The target in these notes is a protease inhibitor I42 family protein from an unclassified Kitasatospora; members of this family typically block papain-like cysteine proteases. Its sequence, which may be one domain of the full protein, is: MTSVTAPTQFLVLSEADLDKPLQVQLNGLVVVDLETNPSIGSDWRYEPLIGVPEQFELLSDAELSGKTPGSSGAHTFLFRAVRPGGGELRFQHELRGKPDGKPIQFTIKVVQPNT

The starting binder was a 72-residue, three-helix minibinder: SNLSPEERLEKGLDEALEGWSAMSEEEKIEELFEILYDLHPARKALEAEGDTERYEEMKALLGEKYDEMEAQ

Predicted structure:
Amino acid sequence: MTSVTAPTQFLVLSEADLDKPLQVQLNGLVVVDLETNPSIGSDWRYEPLIGVPEQFELLSDAELSGKTPGSSGAHTFLFRAVRPGGGELRFQHELRGKPDGKPIQFTIKVVQPNT
Amino acid sequence: SNLSPEERLEKGLDEALEGWSAMSEEEKIEELFEILYDLHPARKALEAEGDTERYEEMKALLGEKYDEMEAQ
């Protein structure tokens, strides 16, 4: 099968990318930008899938806030794609440390790089 | 600042390119998070304009710049 364009090595995701077909190259990076609101205790937690071979290794995460009052914040997660195939990244929204609503999930195919 | 969040994000990647190949993996991750400080503000600015096509173009541009950094 011949691809028209190679998948990216640096996939940037936000809530706007839910339910899209997503691809990243093996050994590429995935950035997940999820909106937070510290004033009401809104944050996100990454939920690793249990009993499934790891396809994404969490390298680092941090809450990143704008410097301007009234700016929304984000919890940004950085992953490396470490295994080819279809995979999922799942996140749980929390309010004041408690689950709020259902988890969201991104479905991402990890593809081997072209030779 | 004279730069929009989107412009700061792009400038950060351009500046990282100069030293990228000499960085350890840990240094690269730290550099990326310093750059990503502007990611969410850039997203919100583009969303406020109601132009989802520009947001997709920004993401594609970031991917292209990263590919250039890794190809060195």

Structures and outcomes alike were computed, not measured: a model built each complex and judged how favorable its interface looked. Whether any of these designs really binds is unknown.

The starting design laid helix 2 across the target's strands, with helix 3 alongside. Along helix 2, Ile29, Leu32, Phe33, Leu36 and Leu39 formed a mostly nonpolar stripe. Phe33 sat among the target's Ser60, Asp61, Ala62, Thr76 and Leu78, while Leu32 met the target's Phe10. Farther along, His40, Arg43 and Lys44 faced an acidic patch containing the target's Glu15, Asp33 and Glu35. On helix 3, Glu56 and Lys59 paired with the target's Lys20 and Asp17, and Leu62 and Tyr66 rested near the target's Phe10. In each round, mutations were made to the incumbent, the best design so far, and were kept only if the result was predicted to be better.

The first round combined Lys44Arg, Leu62Phe and Tyr66Leu. The triple variant's engagement with the target likely faded badly, so the starting design remained the incumbent. Arg44 reached the target's Asp33 as well as Glu35, and Phe62 still met the target's Phe10. Leu66, however, kept only the target's Leu29, losing Gln9 and Phe10. The missing aromatic ring at 66 may have contributed, though the three mutations were not separated.

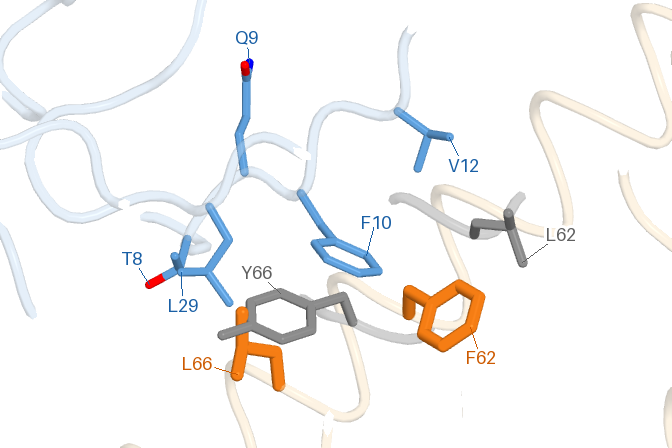
Tyr66Leu and Leu62Phe near the target's Gln9, Phe10 and Leu29, with old side chains gray, new ones orange and target residues blue. Each close-up shows one of several predicted models, with close polar atoms joined by dashes; only those that persist from model to model count as bonds in the text.

The second round paired His40Ser with Arg43Pro. This variant was predicted to associate far less readily than the incumbent, and was dropped. His40 had hydrogen-bonded to the target's Asp33 and Ser72, and Arg43 had formed salt bridges with the target's Glu15 and Asp33. The model found no trustworthy placement for either replacement. Removing arginine's positive charge from an acidic patch is a plausible part of the problem.

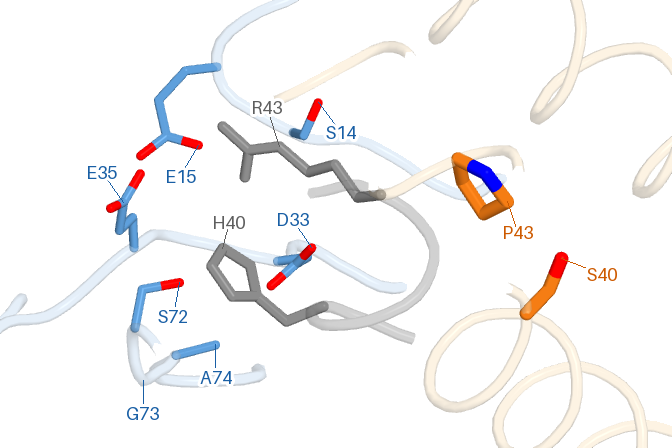
His40Ser and Arg43Pro, laid onto the earlier design's pose, near the target's Glu15, Asp33 and Gly73.

The third round brought Leu39Ile, Lys59Glu and Leu62Lys. The model expected this form to bind the target much less tightly than the incumbent, which stayed in place. Leu39 had touched the target's Val12 and Asp33, Lys59 had paired with Asp17, and Leu62 had met Phe10; none of the new side chains settled into a reliable position. Glu59 would bring a negative charge toward the target's Asp17, a likely source of repulsion.

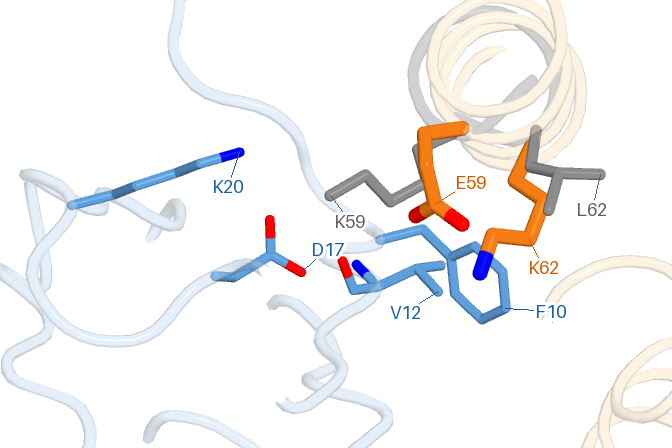
Lys59Glu and Leu62Lys, laid onto the earlier design's pose, near the target's Phe10, Val12, Asp17 and Lys20.

The fourth round joined Leu32Phe to Gly63Ala. Against the target, this form was predicted to perform worse than the incumbent, and it was not carried forward. Phe32 still met the target's Phe10, and residue 63 remained only a marginal neighbor of Thr8 and Phe10. The one listed loss was Tyr55's hydrogen bond to the target's Ser14, so the contacts explain little.

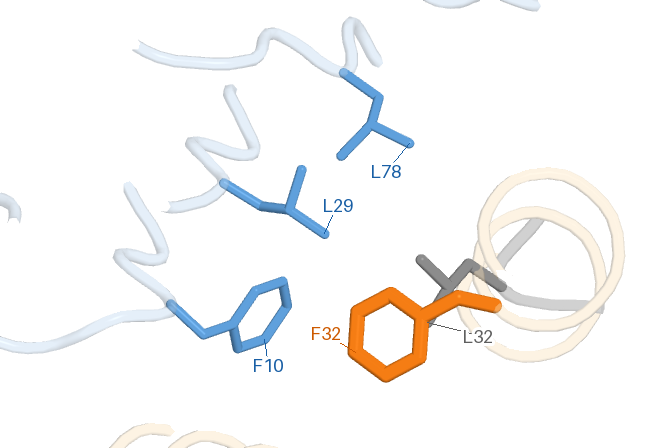
Leu32Phe near the target's Phe10, Leu29 and Leu78.

The fifth round tested Leu32Met, Phe33Tyr and Leu39Met. With all three in place, the binder appeared, in the model, to underperform the incumbent by a wide margin, and the incumbent stood. Met32 added the target's Leu29 to its contacts, and Tyr33 gained hydrogen bonds to the backbone of Ala62 and Thr76. Yet Tyr33 no longer packed against Ser60 or Thr76, and Met39 held nothing steadily. Tyrosine's added polarity may have cost more than its new hydrogen bonds returned.

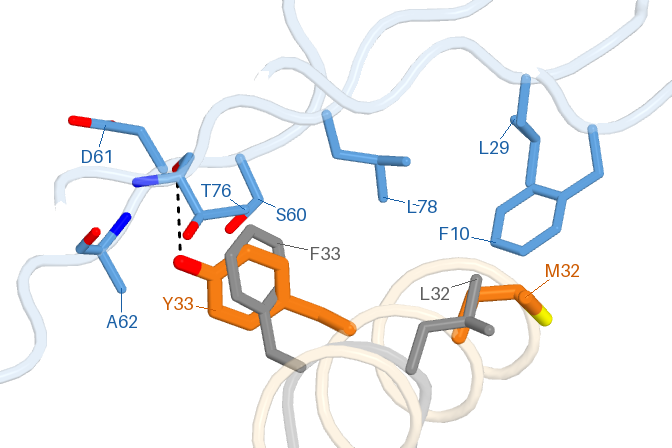
Phe33Tyr and Leu32Met near the target's Phe10, Leu29, Ala62, Thr76 and Leu78.

The sixth round set His40Arg beside Asp67Ala. Scored against the target, the pair gave a predicted gain in affinity and became the new incumbent. Arg40 formed a salt bridge with the target's Asp33 and kept Ala74, but gave up histidine's contacts with Glu35, Ser72 and Gly73. Ala67 lost the hydrogen bond to Gln9. Elsewhere, Glu47 gained a hydrogen bond to the target's Ser14, and Tyr55 one to Asp17. A full positive charge near Asp33 may have helped, but the two mutations were never tested apart.

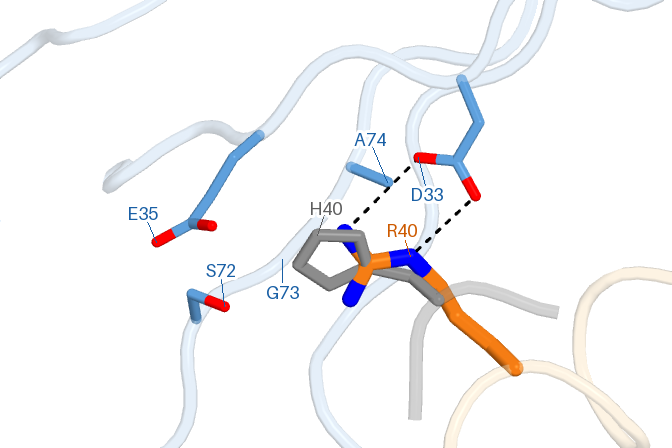
His40Arg near the target's Asp33, Glu35, Ser72, Gly73 and Ala74.

The seventh round changed Glu47Ala and Tyr55Asn. The double variant's engagement with the target likely weakened greatly, and the incumbent held. Ala47 lost the target's Ser14 and Ala16; Asn55 lost Ser14 and Asp17. New hydrogen bonds from Arg40 to the backbone of Gly73 and from Lys44 to Ser72 did not make up the difference. Asparagine is smaller than tyrosine and has no ring, which may explain its failure to hold the same ground.

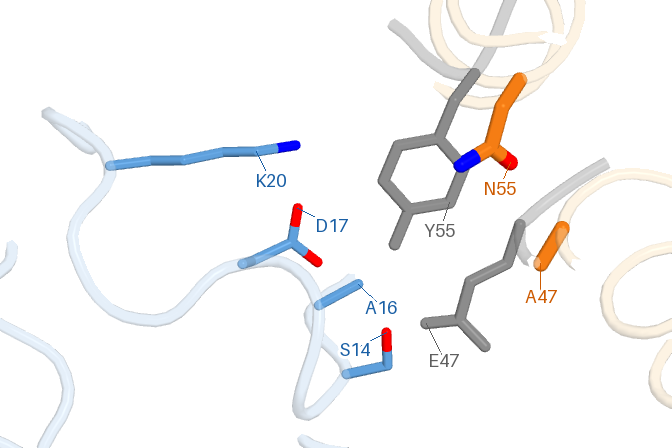
Tyr55Asn and Glu47Ala near the target's Ser14, Ala16, Asp17 and Lys20.

The eighth round combined Leu36Ile, Lys44Asn and Lys59Gln. This variant was expected to associate less readily than the incumbent, and was set aside. Ile36 actually widened its contacts, adding the target's Val12 and Asp33 to Val31. Gln59, though, exchanged a salt bridge with Asp17 for a hydrogen bond to the backbone of Val12. Losing the positive charge at 59 may have mattered, although the effects were not separated.

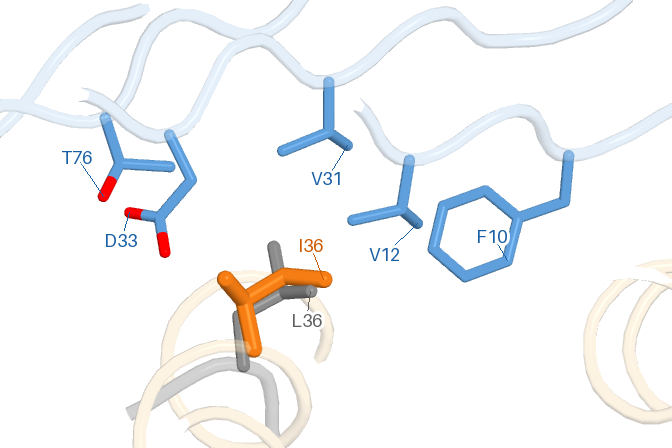
Leu36Ile near the target's Val12, Val31, Asp33 and Thr76.

The ninth round placed Phe33Met alongside Leu36Phe. The model had this form binding the target far less tightly than the incumbent, which was retained. Met33 kept every listed contact of Phe33, and Phe36 added the target's Phe10 and Val12. Leu32 lost Phe10, and Tyr55 lost its hydrogen bond to Asp17. The aromatic ring missing from 33 may be one factor, but the contacts do not account for so large a drop.

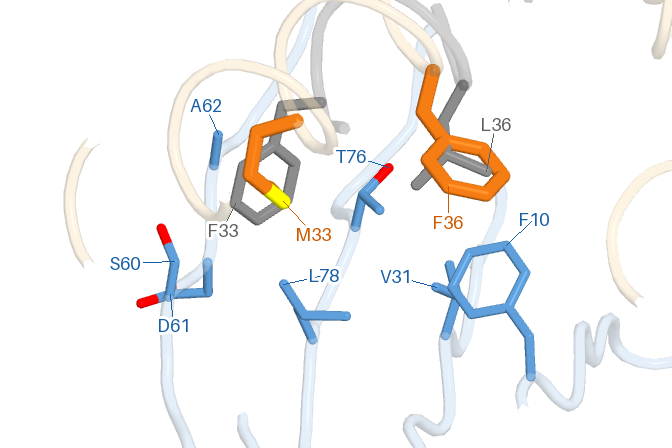
Phe33Met and Leu36Phe near the target's Phe10, Val31, Ala62, Thr76 and Leu78.

The tenth round made three conservative mutations: Lys11Gln, Glu34Asp and Asp38Glu. Against the target, the result was predicted to perform on a par with the incumbent, so nothing was carried forward. None of these positions held a steady target contact before or after, which fits the flat outcome.

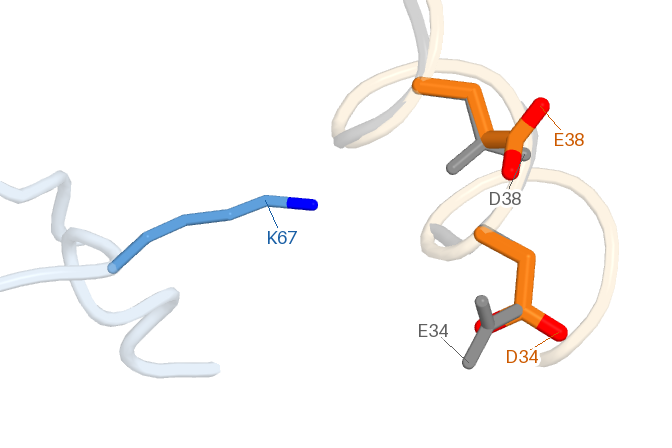
Asp38Glu and Glu34Asp near the target's Lys67.

The eleventh round introduced Leu32Phe, Arg40Gln and Leu62Met. With these in place, the binder appeared, by prediction, to fall far short of the incumbent, which remained. Phe32 kept the target's Phe10, and Met62 added Phe10 to Val12. Gln40 merely grazed its neighbors and lost the salt bridge with Asp33. Removing that charge may have hurt, though Leu32Phe had also been present in an earlier losing combination.

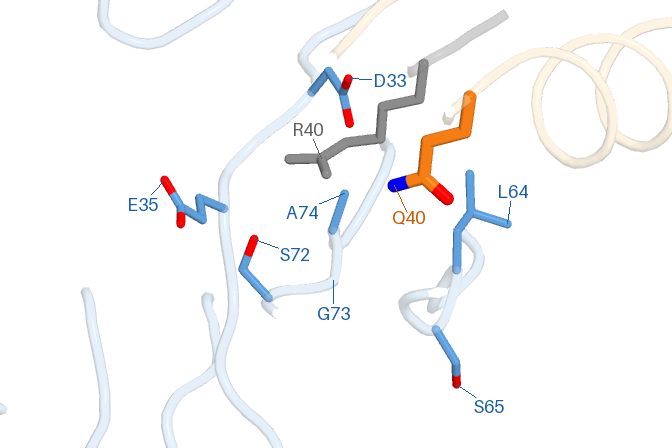
Arg40Gln near the target's Asp33, Glu35, Ser72, Gly73 and Ala74.

The twelfth round tried Phe33Tyr, Leu36Tyr and Glu56Phe. Scored against the target, the trio gave a large predicted loss in affinity and was discarded. Phe33 and Leu36 had supplied nonpolar packing, and Glu56 had paired with the target's Lys20; the model could not place any of the replacements with confidence. Added polarity at 33 and 36 may have been unwelcome, but no single mutation can be blamed.

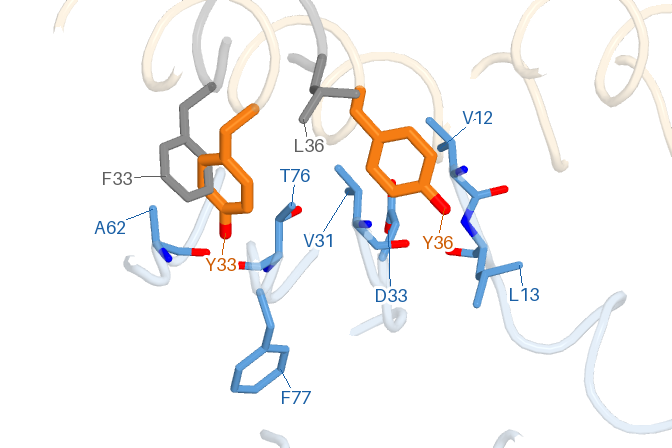
Phe33Tyr and Leu36Tyr, laid onto the earlier design's pose, near the target's Val12, Val31, Ala62 and Thr76.

The thirteenth round consisted of Glu25Ile and Lys59Ser. The double variant's engagement with the target likely declined sharply, leaving the incumbent unchanged. Glu25 had only skirted the target's Arg80, and Ile25 held no steady contact. Ser59 lost the salt bridge with Asp17, while Tyr55 let go of both Ser14 and Asp17. The loss of lysine's charge is a reasonable suspect.

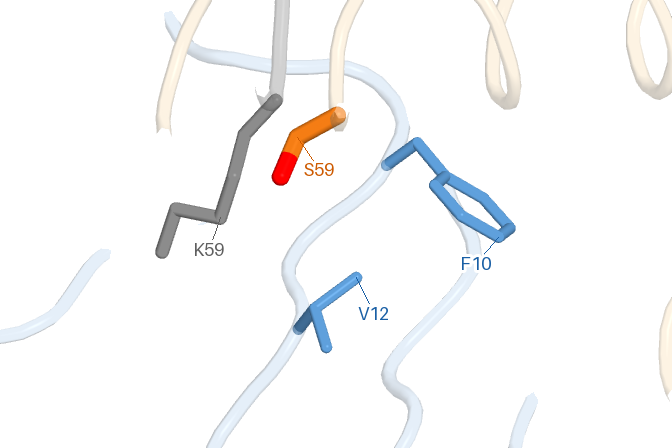
Lys59Ser near the target's Phe10 and Val12, with the old binder laid onto the new pose.

The fourteenth round grouped Phe33Thr, Tyr55Gln and Ala67Gln. This variant was predicted to associate much less readily than the incumbent, which kept its place. Thr33 only brushed the target's Ser60, Ala62 and Leu78, Gln55 lost Ser14 and Asp17, and Gln67 stayed marginal near Gln9. Leu36 did gain Phe10, and Arg43 packed against Asp33. Threonine is probably too small to replace phenylalanine's broad packing.

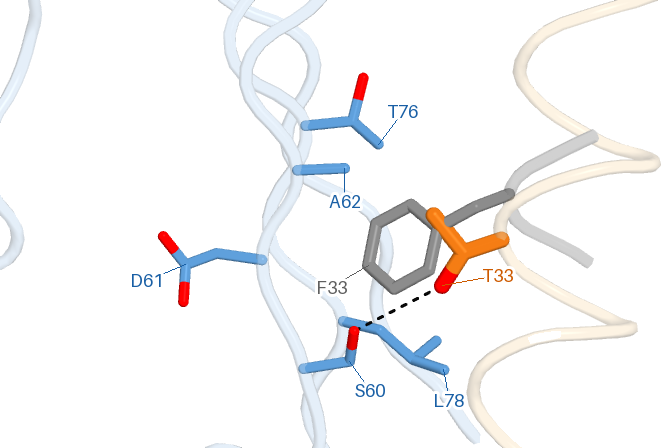
Phe33Thr near the target's Ser60, Asp61, Ala62, Thr76 and Leu78.

The fifteenth round assembled Arg43Gln, Glu56Leu and Leu62Trp. The model rated this form as binding the target less tightly than the incumbent, and it went no further. Trp62 gained the target's Phe10 while keeping Val12. Against that, Gln43 lost its salt bridge with Asp33, and Leu56 lost its own with Lys20. Those missing charge pairs may have outweighed the larger ring.

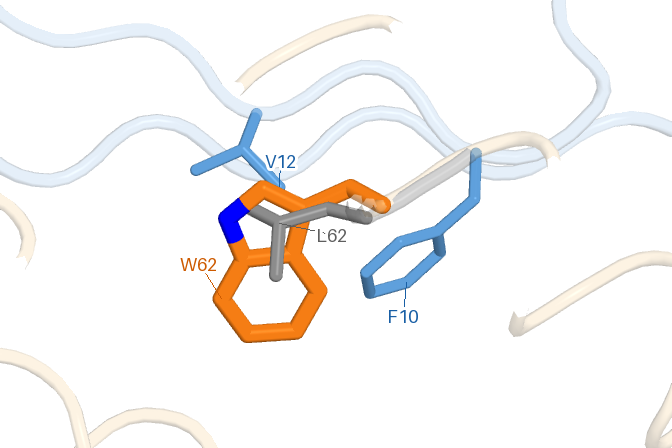
Leu62Trp near the target's Phe10 and Val12.

The sixteenth round merged Tyr37Ala, Arg40Tyr and Leu62Phe. Against the target, the combination was predicted to perform better than the incumbent, and it took over that role. Tyr40 gave up the salt bridge with Asp33 but hydrogen-bonded to Glu35 and packed across Glu35, Ser72, Gly73 and Ala74. Phe62 added Phe10 to Val12, and Leu39 regained Val12 and Asp33. Ala37 shed most of tyrosine's contact with Leu64 and its hydrogen bond to the backbone of Ser65. The broader aromatic surface at 40 and 62 may have helped, but credit cannot be divided among the three.

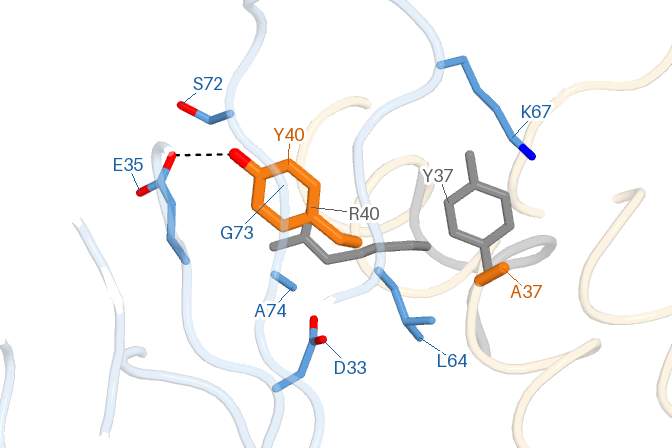
Arg40Tyr and Tyr37Ala near the target's Glu35, Leu64, Ser72, Gly73 and Ala74.

The seventeenth round united Glu26Ser, Phe33Ile and Tyr40Arg. With these in place, the binder appeared, in the model, to trail the incumbent badly, and the mutations were rejected. Arg40 recovered the salt bridge with the target's Asp33 but lost packing on Glu35, Ser72 and Gly73. Ile33 only grazed residues that Phe33 had packed against, and Leu39 lost Val12 and Asp33. Residue 26 had no steady contact either way. The smaller, ringless side chain at 33 may have contributed.

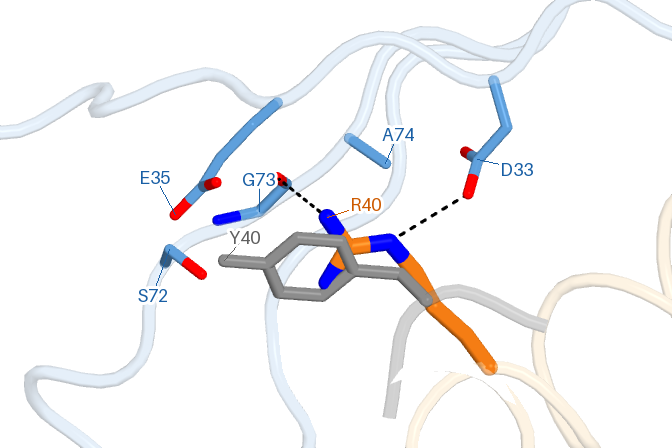
Tyr40Arg near the target's Asp33, Glu35, Ser72, Gly73 and Ala74.

The eighteenth round coupled Leu36Thr with Ala42Val. Scored against the target, the pair gave a large predicted loss in affinity, and the incumbent survived. Thr36 kept Val31 but lost Thr76, while residue 42 touched nothing steadily in either form. Ile29 lost Leu78, Leu32 lost Phe10 and Leu39 lost Asp33. Threonine's smaller, more polar side chain may have weakened the nonpolar stripe.

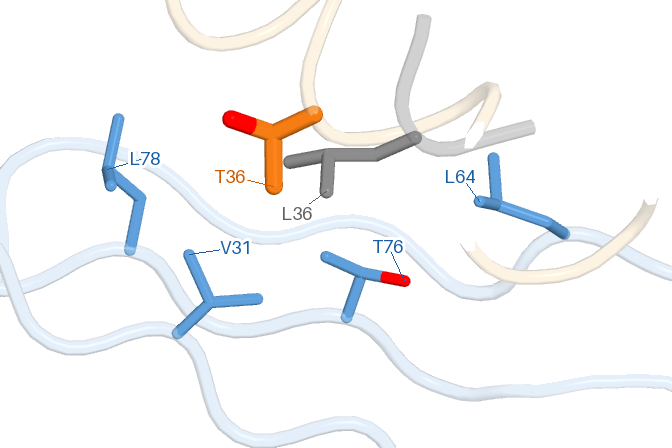
Leu36Thr near the target's Val31, Leu64, Thr76 and Leu78.

The overall best was therefore the design from the sixteenth round. It differed from the start by Tyr37Ala, His40Tyr, Leu62Phe and Asp67Ala, and was predicted to bind far better: SNLSPEERLEKGLDEALEGWSAMSEEEKIEELFEILADLYPARKALEAEGDTERYEEMKALFGEKYAEMEAQ

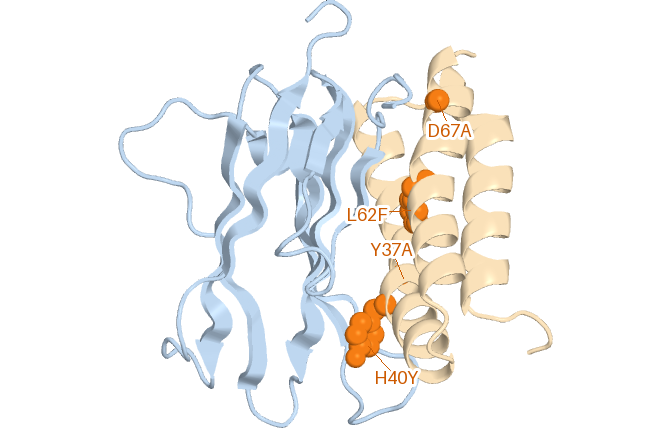
The whole final complex, with the target pale blue, the binder pale orange and the side chains that differ from the start shown as orange spheres.

What does this target want from a binder? The predictions favor a nonpolar stripe along helix 2, centered on Phe33 and Leu36. At 33, tyrosine, methionine, threonine and isoleucine all appeared in losing combinations; at 36, so did isoleucine, phenylalanine, tyrosine and threonine. Leucine at 32 and 39 also outlasted its tested replacements. Near the target's Glu35, Ser72, Gly73 and Ala74, position 40 favors tyrosine in the best context, with arginine a useful earlier step; serine and glutamine fared poorly in their combinations.

Charge should complement the target: positive at 43 and 59, facing Asp33 and Asp17, and negative at 56, facing Lys20. Every replacement tried at these three positions belonged to a losing set. Tyr55 is likewise worth keeping near Ser14. At 62, phenylalanine suits the neighborhood of Phe10 and Val12 in the best design, yet it also appeared in a losing set, so context matters. Alanine was tolerated at 37 and 67 in improving combinations.

The changes to avoid are small or polar substitutes in the nonpolar stripe and lost or reversed charges beside the target's acidic residues. A longer contact list alone is no guarantee: several variants gained contacts and were still predicted to bind worse. Because nearly every round mixed mutations, these are preferences to test one at a time, not settled rules.